Variants of a minibinder against glycine cleavage system H protein

We start with a helical minibinder of 94 residues, and the prediction does not settle on how it sits against its target. That target is the lipoyl-binding domain of glycine cleavage system H protein from Micrococcus luteus. Nothing here rests on measurement: every structure and every effect on binding is computed.

Here is the target: TVRVGITDFAQDALGDVVYVDLPEVGTEVTAGTAVGEVESTKSVSDIYAPVSGTVAAVNDELDGEPGLVNSAPYEGGWLFEIT

And here is the starting design: SSSFKAFRIRYLLDQAGQSSDPEEIRRLAREVLRILEEIVEAGVPFSELEGKEEIIDKLAPLLLELHRRGHQGDPEAKELFDRLRKIFREMLKQ

Predicted complex (target, then binder):
């Protein structure tokens, strides 16, 4: 099981995160492919799957606090998990 | 005209950024949304919108505020956030 956070993405400059579009639990993903988006004050950036597998969990806290993605990427700001 | 609409949007966003009144913020957001929807309906691409970067910069904090309030149980703020976010996304991509 791999927990994905913003530090796992390609180097895009992020401003304040406004919205995160995450895959649904149960979605099958392929390593290196775009599976969602981070929408910020500067850009819309793709979220890539770092490994292939099935989405096992998504972070429900981001619906109300999308800024956690940037401010606490290793704690409450995780995005989703792949198994 | 699209120049007048862009000016109007920037003015309304300035007012929203200076307000702490939830009802006023909702009113201003509704008017910004109405104008942005008119631009989309007229087929004017956002790449041609005068002051687009300023609009993006000023709209972002309003979106964050509407999102926070929608999460706290303000259904109109949630609706405004959802509709404005879709337009904001398109502005960023163009």
């Amino acid at each position: 099981t791999v927990r994905v956070g913003i530090t796992d993405f390609a180097q895009d400059a992020l401003g304040d995160v406004v919205y995160v579009d995450l895959p649904e639990v149960g979605t099958e993903v392929t390593a290196g492919t775009a599976v969602g988006e981070v929408e910020s004050t500067k850009s819309v950036s793709d979220i890539y799957a770092p490994v292939s597998g099935t989405v096992a969990a998504v972070n429900d806290e981001l619906d109300g606090e999308p800024g956690l993605v940037n401010s606490a990427p290793y704690e409450g700001g995780w995005l989703f998990e792949i198994t | 005209s699209s120049s007048f609409k862009a000016f109007r949007i920037r003015y309304l966003l300035d007012q929203a950024g200076q307000s702490s009144d939830p009802e006023e913020i909702r009113r201003l957001a509704r008017e910004v949304l109405r104008i942005l929807e008119e631009i989309v309906e007229a087929g004017v691409p956002f790449s041609e919108l005068e002051g687009k970067e300023e609009i993006i910069d000023k709209l972002a904090p309003l979106l964050l505020e509407l999102h926070r309030r929608g999460h706290q149980g303000d259904p109109e703020a949630k609706e405004l956030f959802d509709r404005l976010r879709k337009i904001f996304r398109e502005m960023l991509k163009q």

Each candidate is made from the best design so far, which we call the reference, and is compared with it.

We begin with A60Y, and predicted binding moves downward relative to the starting design. The mutation replaces a methyl group in binder helix 3 with a large aromatic ring. Neither design has a reliable placement on the target, so contacts cannot explain the drop. We keep A60.

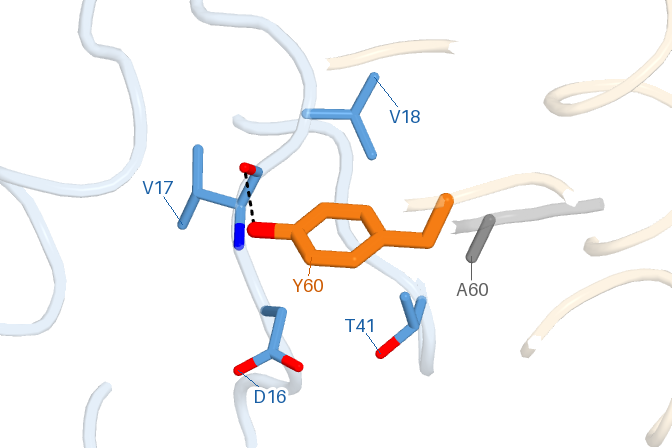
A60Y, with the old side chain in gray, the new one in orange, and target D16, V17, V18 and T41 in blue. Only one of the repeated predictions is pictured each time, with dashes for its possible hydrogen bonds; the text follows the consensus of the predictions, so the two can differ.

The candidate L63V+R85I+R89K is expected to weaken the complex. It shortens a hydrophobic side chain in helix 3, while in helix 4 it removes one positive charge and trades another arginine for lysine. The placement remains uncertain, and we cannot separate the three effects. The starting design stays as the reference.

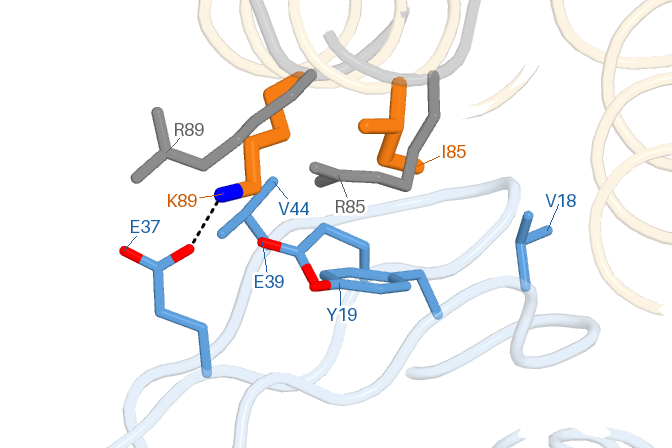
R89K and R85I, shown with target V18, Y19, E37, E39 and V44.

The L92V variant seems, in the prediction, to bind far more strongly than the reference. The binder now takes a definite position, with V92 in helix 4 resting against target T41, S43 and V44, where a loop runs into a strand. Valine is shorter than leucine and branches closer to the backbone, so it may let the helix approach this surface more closely. That is an inference, since we have no dependable view of the leucine's contacts. L92V is carried forward.

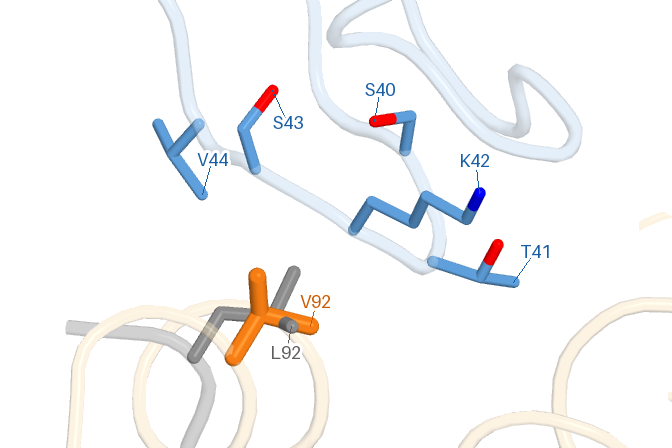
L92V beside the target stretch from S40 to V44.

At the same position, the binder bearing V92H is predicted to stick far worse than the new reference. Histidine still meets target T41, S43 and V44, and it adds K42 and a hydrogen bond to the backbone of S40. Binder R85 also gains packing against target E39. But binder H71, F88 and K93 lose their packing against target D63, T41 and V44, respectively. The larger ring probably makes its local contacts at the expense of the wider fit, so valine stays.

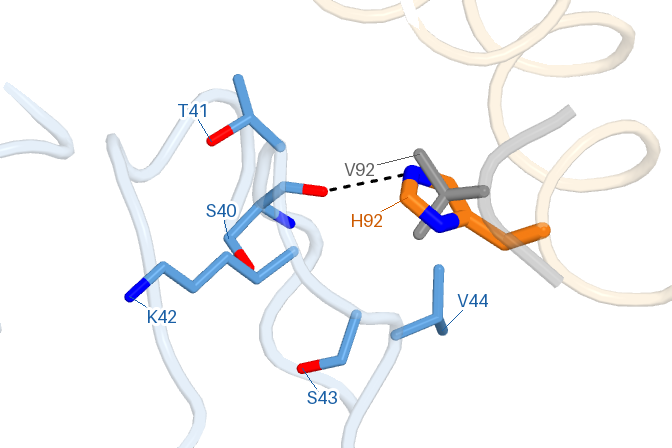
V92H with target S40, T41, K42, S43 and V44.

L64M+F81S+V92A yields a binder whose modelled grip is far less firm. In the reference, binder L64 in helix 3 lies against target V18 and P66, binder F81 in helix 4 meets target Y19, and V92 occupies the site we just saw. The candidate has no clear placement. Trimming two hydrophobic side chains plausibly removes support, though we cannot blame any single mutation. None is kept.

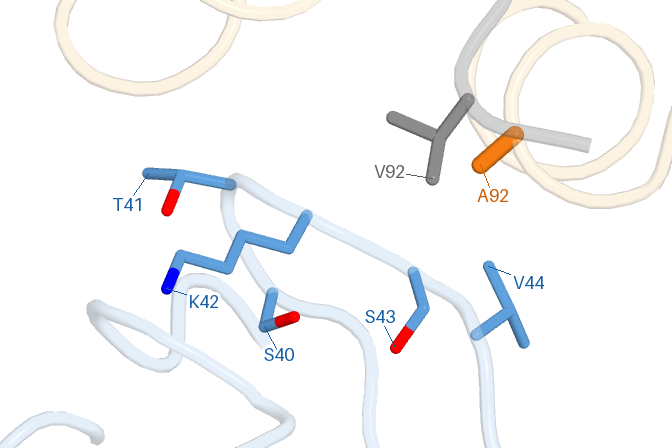
V92A alongside target residues S40 through V44.

Modelling suggests that with L64S alone, the binder loses affinity. Serine makes no lasting contact where leucine touched target V18 and P66, and nearby binder H67 comes away from target Y19. Serine may simply be too short to reach this patch. The reference is unchanged.

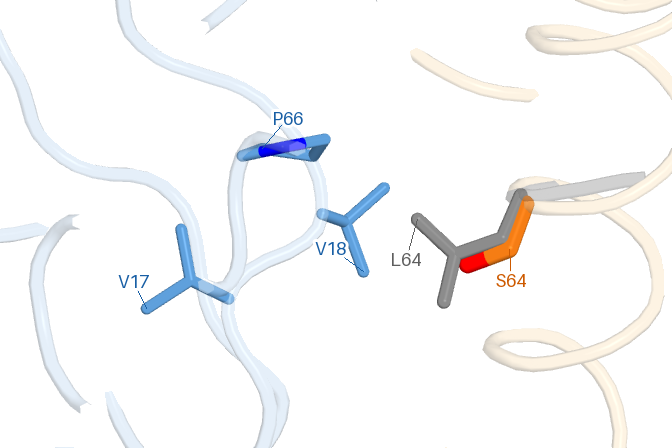
L64S with target V17, V18 and P66.

After D57F+F81I+R89I, computed binding falls steeply. Binder D57 in helix 3 only grazed target T41, but F81 leaned on target Y19, and R89 formed salt bridges with target E37 and E39 while packing against E39 and V44. Isoleucine supplies neither an aromatic ring nor a charge, which may be why this candidate finds no settled position. The individual effects are unresolved, and we set all three mutations aside.

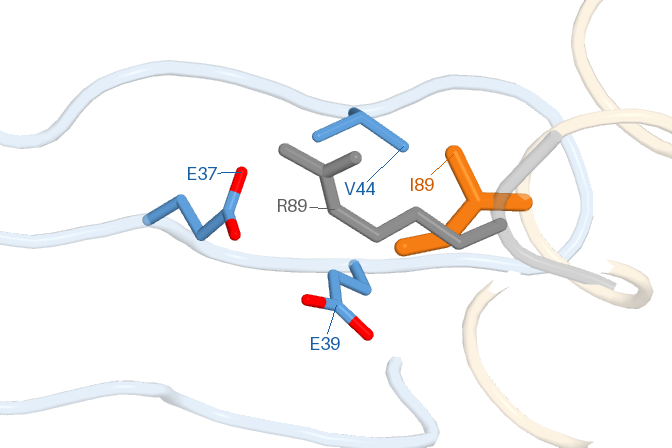
R89I with target E37, E39 and V44.

We next take I56Y, which is expected to weaken the complex. Isoleucine at this helix 3 position nestles against target T41, whereas tyrosine hardly touches it despite being larger. A compact, branched side chain seems to match that loop threonine better than a long, flat ring does. I56 remains.

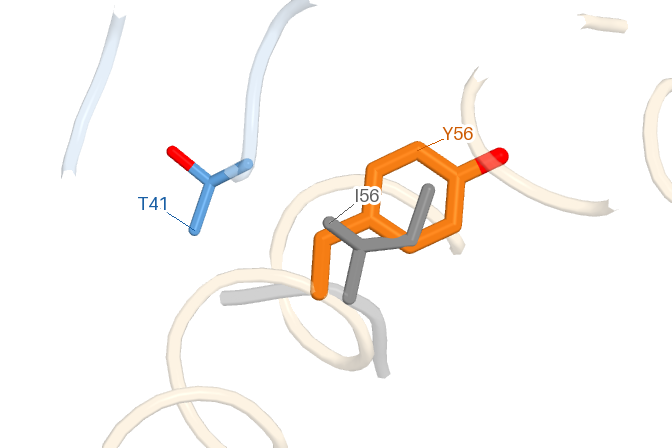
I56Y and target T41.

The A60I+L64I+R85V variant is predicted to bind far less strongly than the reference. Before the change, binder A60 brushed target V18 and T41, L64 covered target V18 and P66, and R85 lay against target Y19 while pairing with E39. Afterward, the placement is uncertain. All three new residues branch near the backbone, which helices tend to disfavor, and valine cannot make the salt bridge. Either could contribute, and the reference stands.

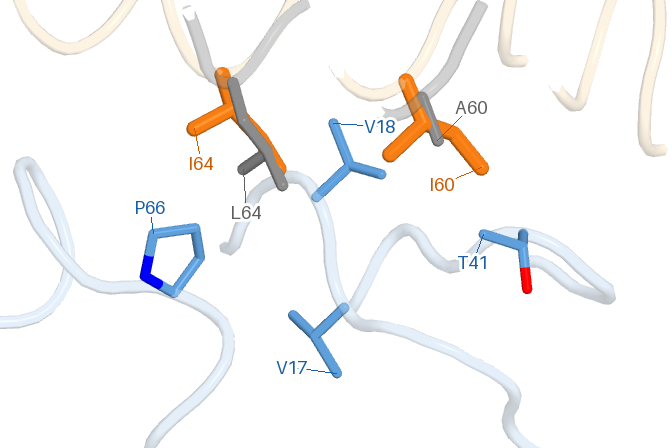
L64I and A60I with target V17, V18, T41 and P66.

The binder bearing D57A+L64M+R85Y sticks far worse in the model. These mutations alter the light touch on target T41, the packing on target V18 and P66, and the salt bridge to target E39, respectively. Losing the arginine's charge is a reasonable suspect, but the candidate cannot be placed well enough for us to read its new contacts. We keep none of these mutations.

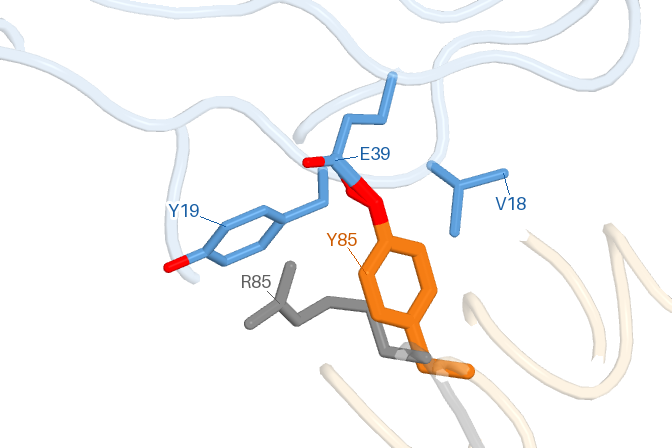
R85Y with target V18, Y19 and E39.

D57Q+H71R+R85Y gives a binder predicted to grip far less firmly. Besides changing positions 57 and 85, it replaces the helix 3 histidine that rested on target D63, and no dependable arrangement emerges. The new arginine restores the positive charge lost at position 85, which suggests that where a charge sits may matter more than the total. With three mutations together, that stays tentative. The reference holds.

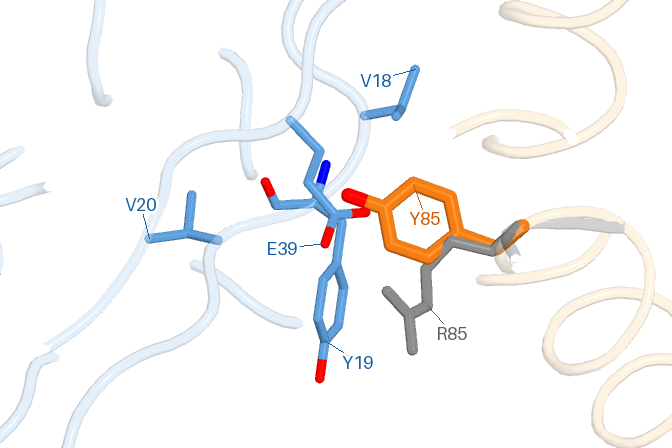
R85Y, with the variant laid onto the earlier design's pose, shown with target V18, Y19, V20 and E39.

With D57E, modelling suggests that the binder roughly retains its affinity. Aspartate scarcely reached target T41, and the longer glutamate brings its negative charge close to target D16. We might expect repulsion, yet no clear penalty appears, perhaps because a flexible side chain at the edge of the interface can turn toward water. With no gain, D57 stays.

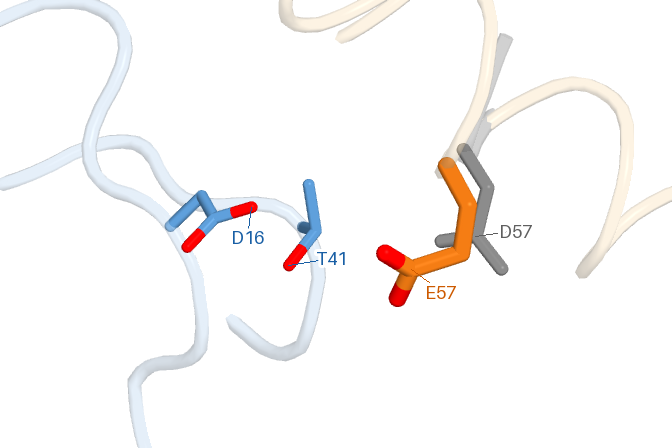
D57E with target D16 and T41.

After L64N+H67N+K93L, predicted binding moves upward. In helix 3, N64 only skims target V17, V18 and P66, where leucine had packed against the latter two. Binder N67 preserves the histidine's hydrogen bond to the backbone of target D63, but packs against target G64 in place of Y19 and D63. Binder H71 now reaches that glycine too. In helix 4, L93 meets target V44 as lysine did, offering a fully hydrophobic partner.

A closer fit around the target glycine or a better match to the valine could each help, but we cannot assign the credit. We can say that leucine at binder position 64 is dispensable in this combination. All three mutations enter the reference.

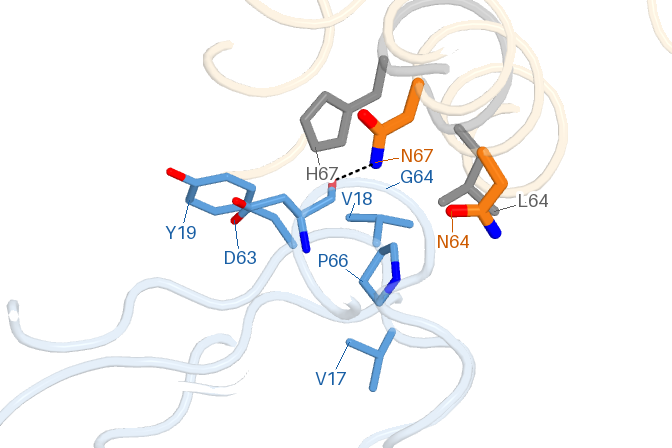
H67N and L64N with target V17, V18, Y19, D63, G64 and P66.

R85F is expected to weaken the complex greatly. Phenylalanine keeps the arginine's contact with target Y19 and packs against V18 and E39 as well, but it cannot form the salt bridge to E39. Elsewhere, binder F81 loses target Y19, and V92 loses target V44. Here position 85 changes alone, so we have better grounds to infer that its charge pair helps seat helix 4, and that extra hydrophobic surface is a poor substitute. We keep R85.

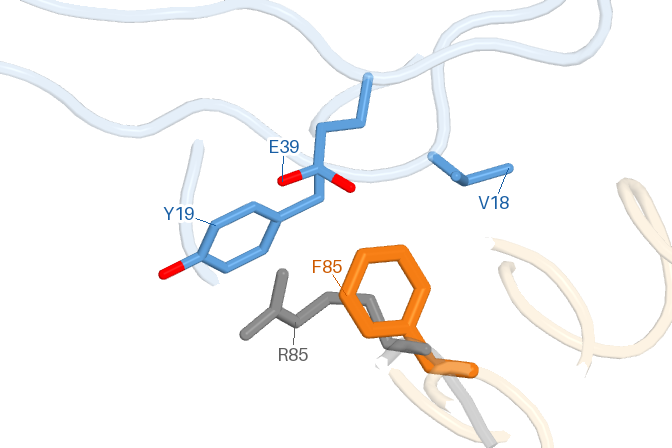
R85F with target V18, Y19 and E39.

The N67Y variant appears, by computation, to bind about as strongly as the reference. Asparagine bonded to the backbone of target D63 and touched G64. Tyrosine also hydrogen bonds to D63 and spreads across target Y19, D63, G64 and P66. There seems to be room for a ring here, though the contacts do not explain why the broader coverage brings no benefit. N67 is retained.

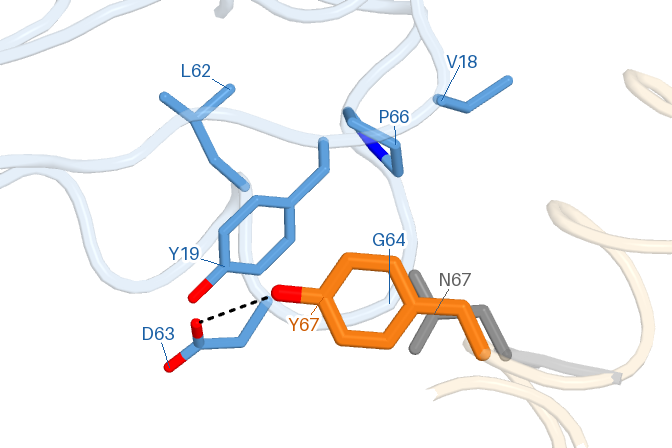
N67Y with target V18, Y19, L62, D63, G64 and P66.

The binder bearing R89Q is predicted to stick less well than the reference. Glutamine still lies against target E39 and V44, but a hydrogen bond to E39 replaces the salt bridges to E37 and E39. Because the packing partners survive, the likely loss is the positive charge facing those two acidic strand residues. Arginine stays.

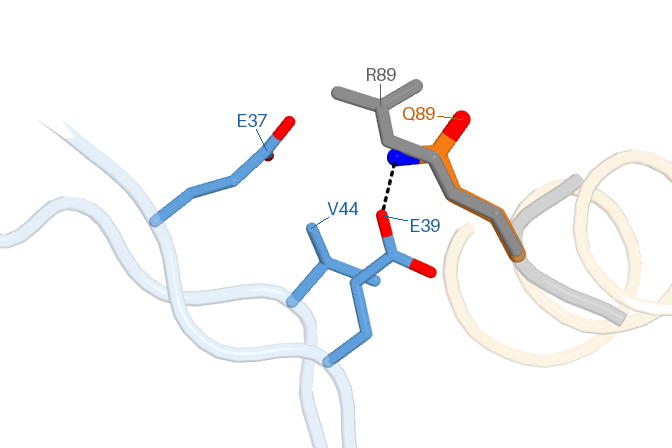
R89Q with target E37, E39 and V44.

R85L+F88T+R89Y yields a far looser grip in the model. It removes both arginines that paired with the target's glutamates, and it shrinks binder F88, whose ring spanned target V18, S40 and T41. The candidate has no reliable placement, plausibly because this face of helix 4 loses charge pairing and packing at once. We cannot apportion the loss, and the reference is unchanged.

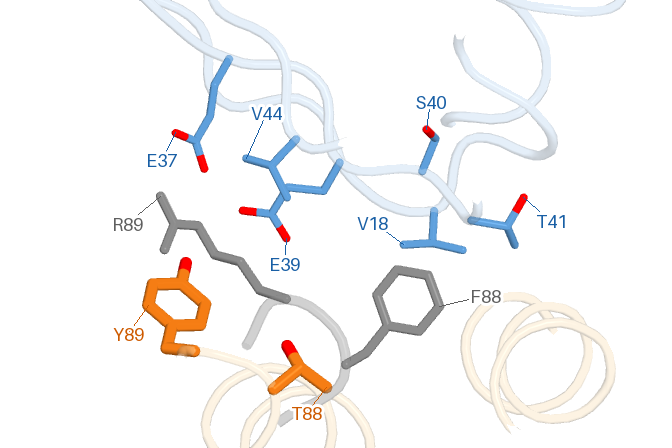
R89Y and F88T, with the variant laid onto the earlier design's pose, shown with target V18, E37, E39, S40, T41 and V44.

With L63W+R85I+F88H, modelling suggests a large loss of affinity. Binder L63 had packed against target V18 and becomes a bulky tryptophan. Binder R85 gives up the charge that paired with target E39, and the ring over target V18, S40 and T41 becomes more polar. Crowding, lost charge and poorer packing are all possible causes, but with the placement unresolved we cannot choose among them. None of these mutations is kept.

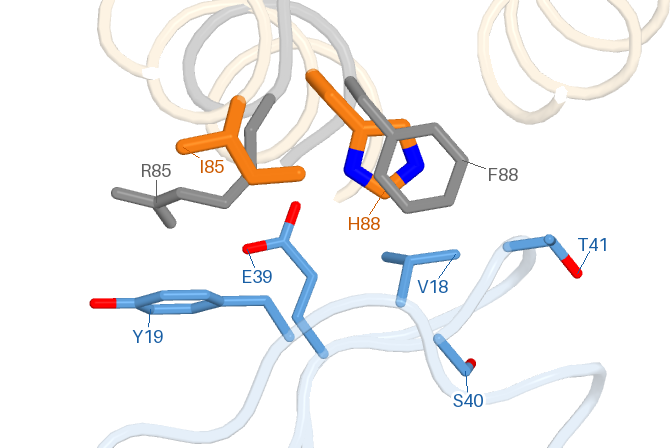
F88H and R85I with target V18, Y19, E39, S40 and T41.

The best design overall carries L64N+H67N+L92V+K93L. It is predicted to bind far better than the starting design, through a confidently modelled interface on helices 3 and 4.

Here is its sequence: SSSFKAFRIRYLLDQAGQSSDPEEIRRLAREVLRILEEIVEAGVPFSELEGKEEIIDKLAPLLNELNRRGHQGDPEAKELFDRLRKIFREMVLQ

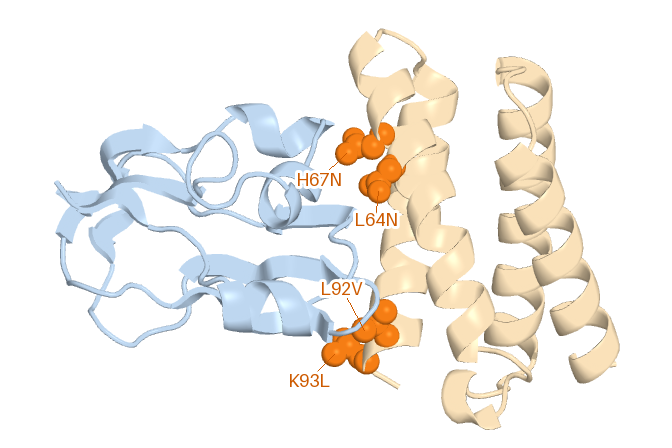
The whole final complex, with the target in pale blue, the binder in pale orange, and the side chains that differ from the start as orange spheres.

So what does this target want from a binder? The predictions favor a compact valine at binder position 92, against target T41, S43 and V44. They favor arginine at 85, lying on target Y19 and pairing with E39, and arginine at 89, pairing with target E37 and E39. They also prefer isoleucine to tyrosine at 56, beside target T41. Single mutations support each of these preferences.

Around that core, the best model places hydrophobic side chains: binder L63 on target V18, F81 on target Y19, F88 across target V18, S40 and T41, and L93 on target V44. Binder N67 and H71 meet target D63 and G64, and tyrosine does about as well at 67, where it also offers a hydrogen bond. Apart from that swap, these positions changed only in combinations, so their separate importance is less certain.

The predictions argue against leucine or histidine at 92, uncharged replacements for either arginine, and serine at 64, although asparagine at 64 is accommodated alongside N67 and L93. They also argue against adding bulk just to touch more of the target, since a larger side chain can gain neighbors while the rest of the interface loses them.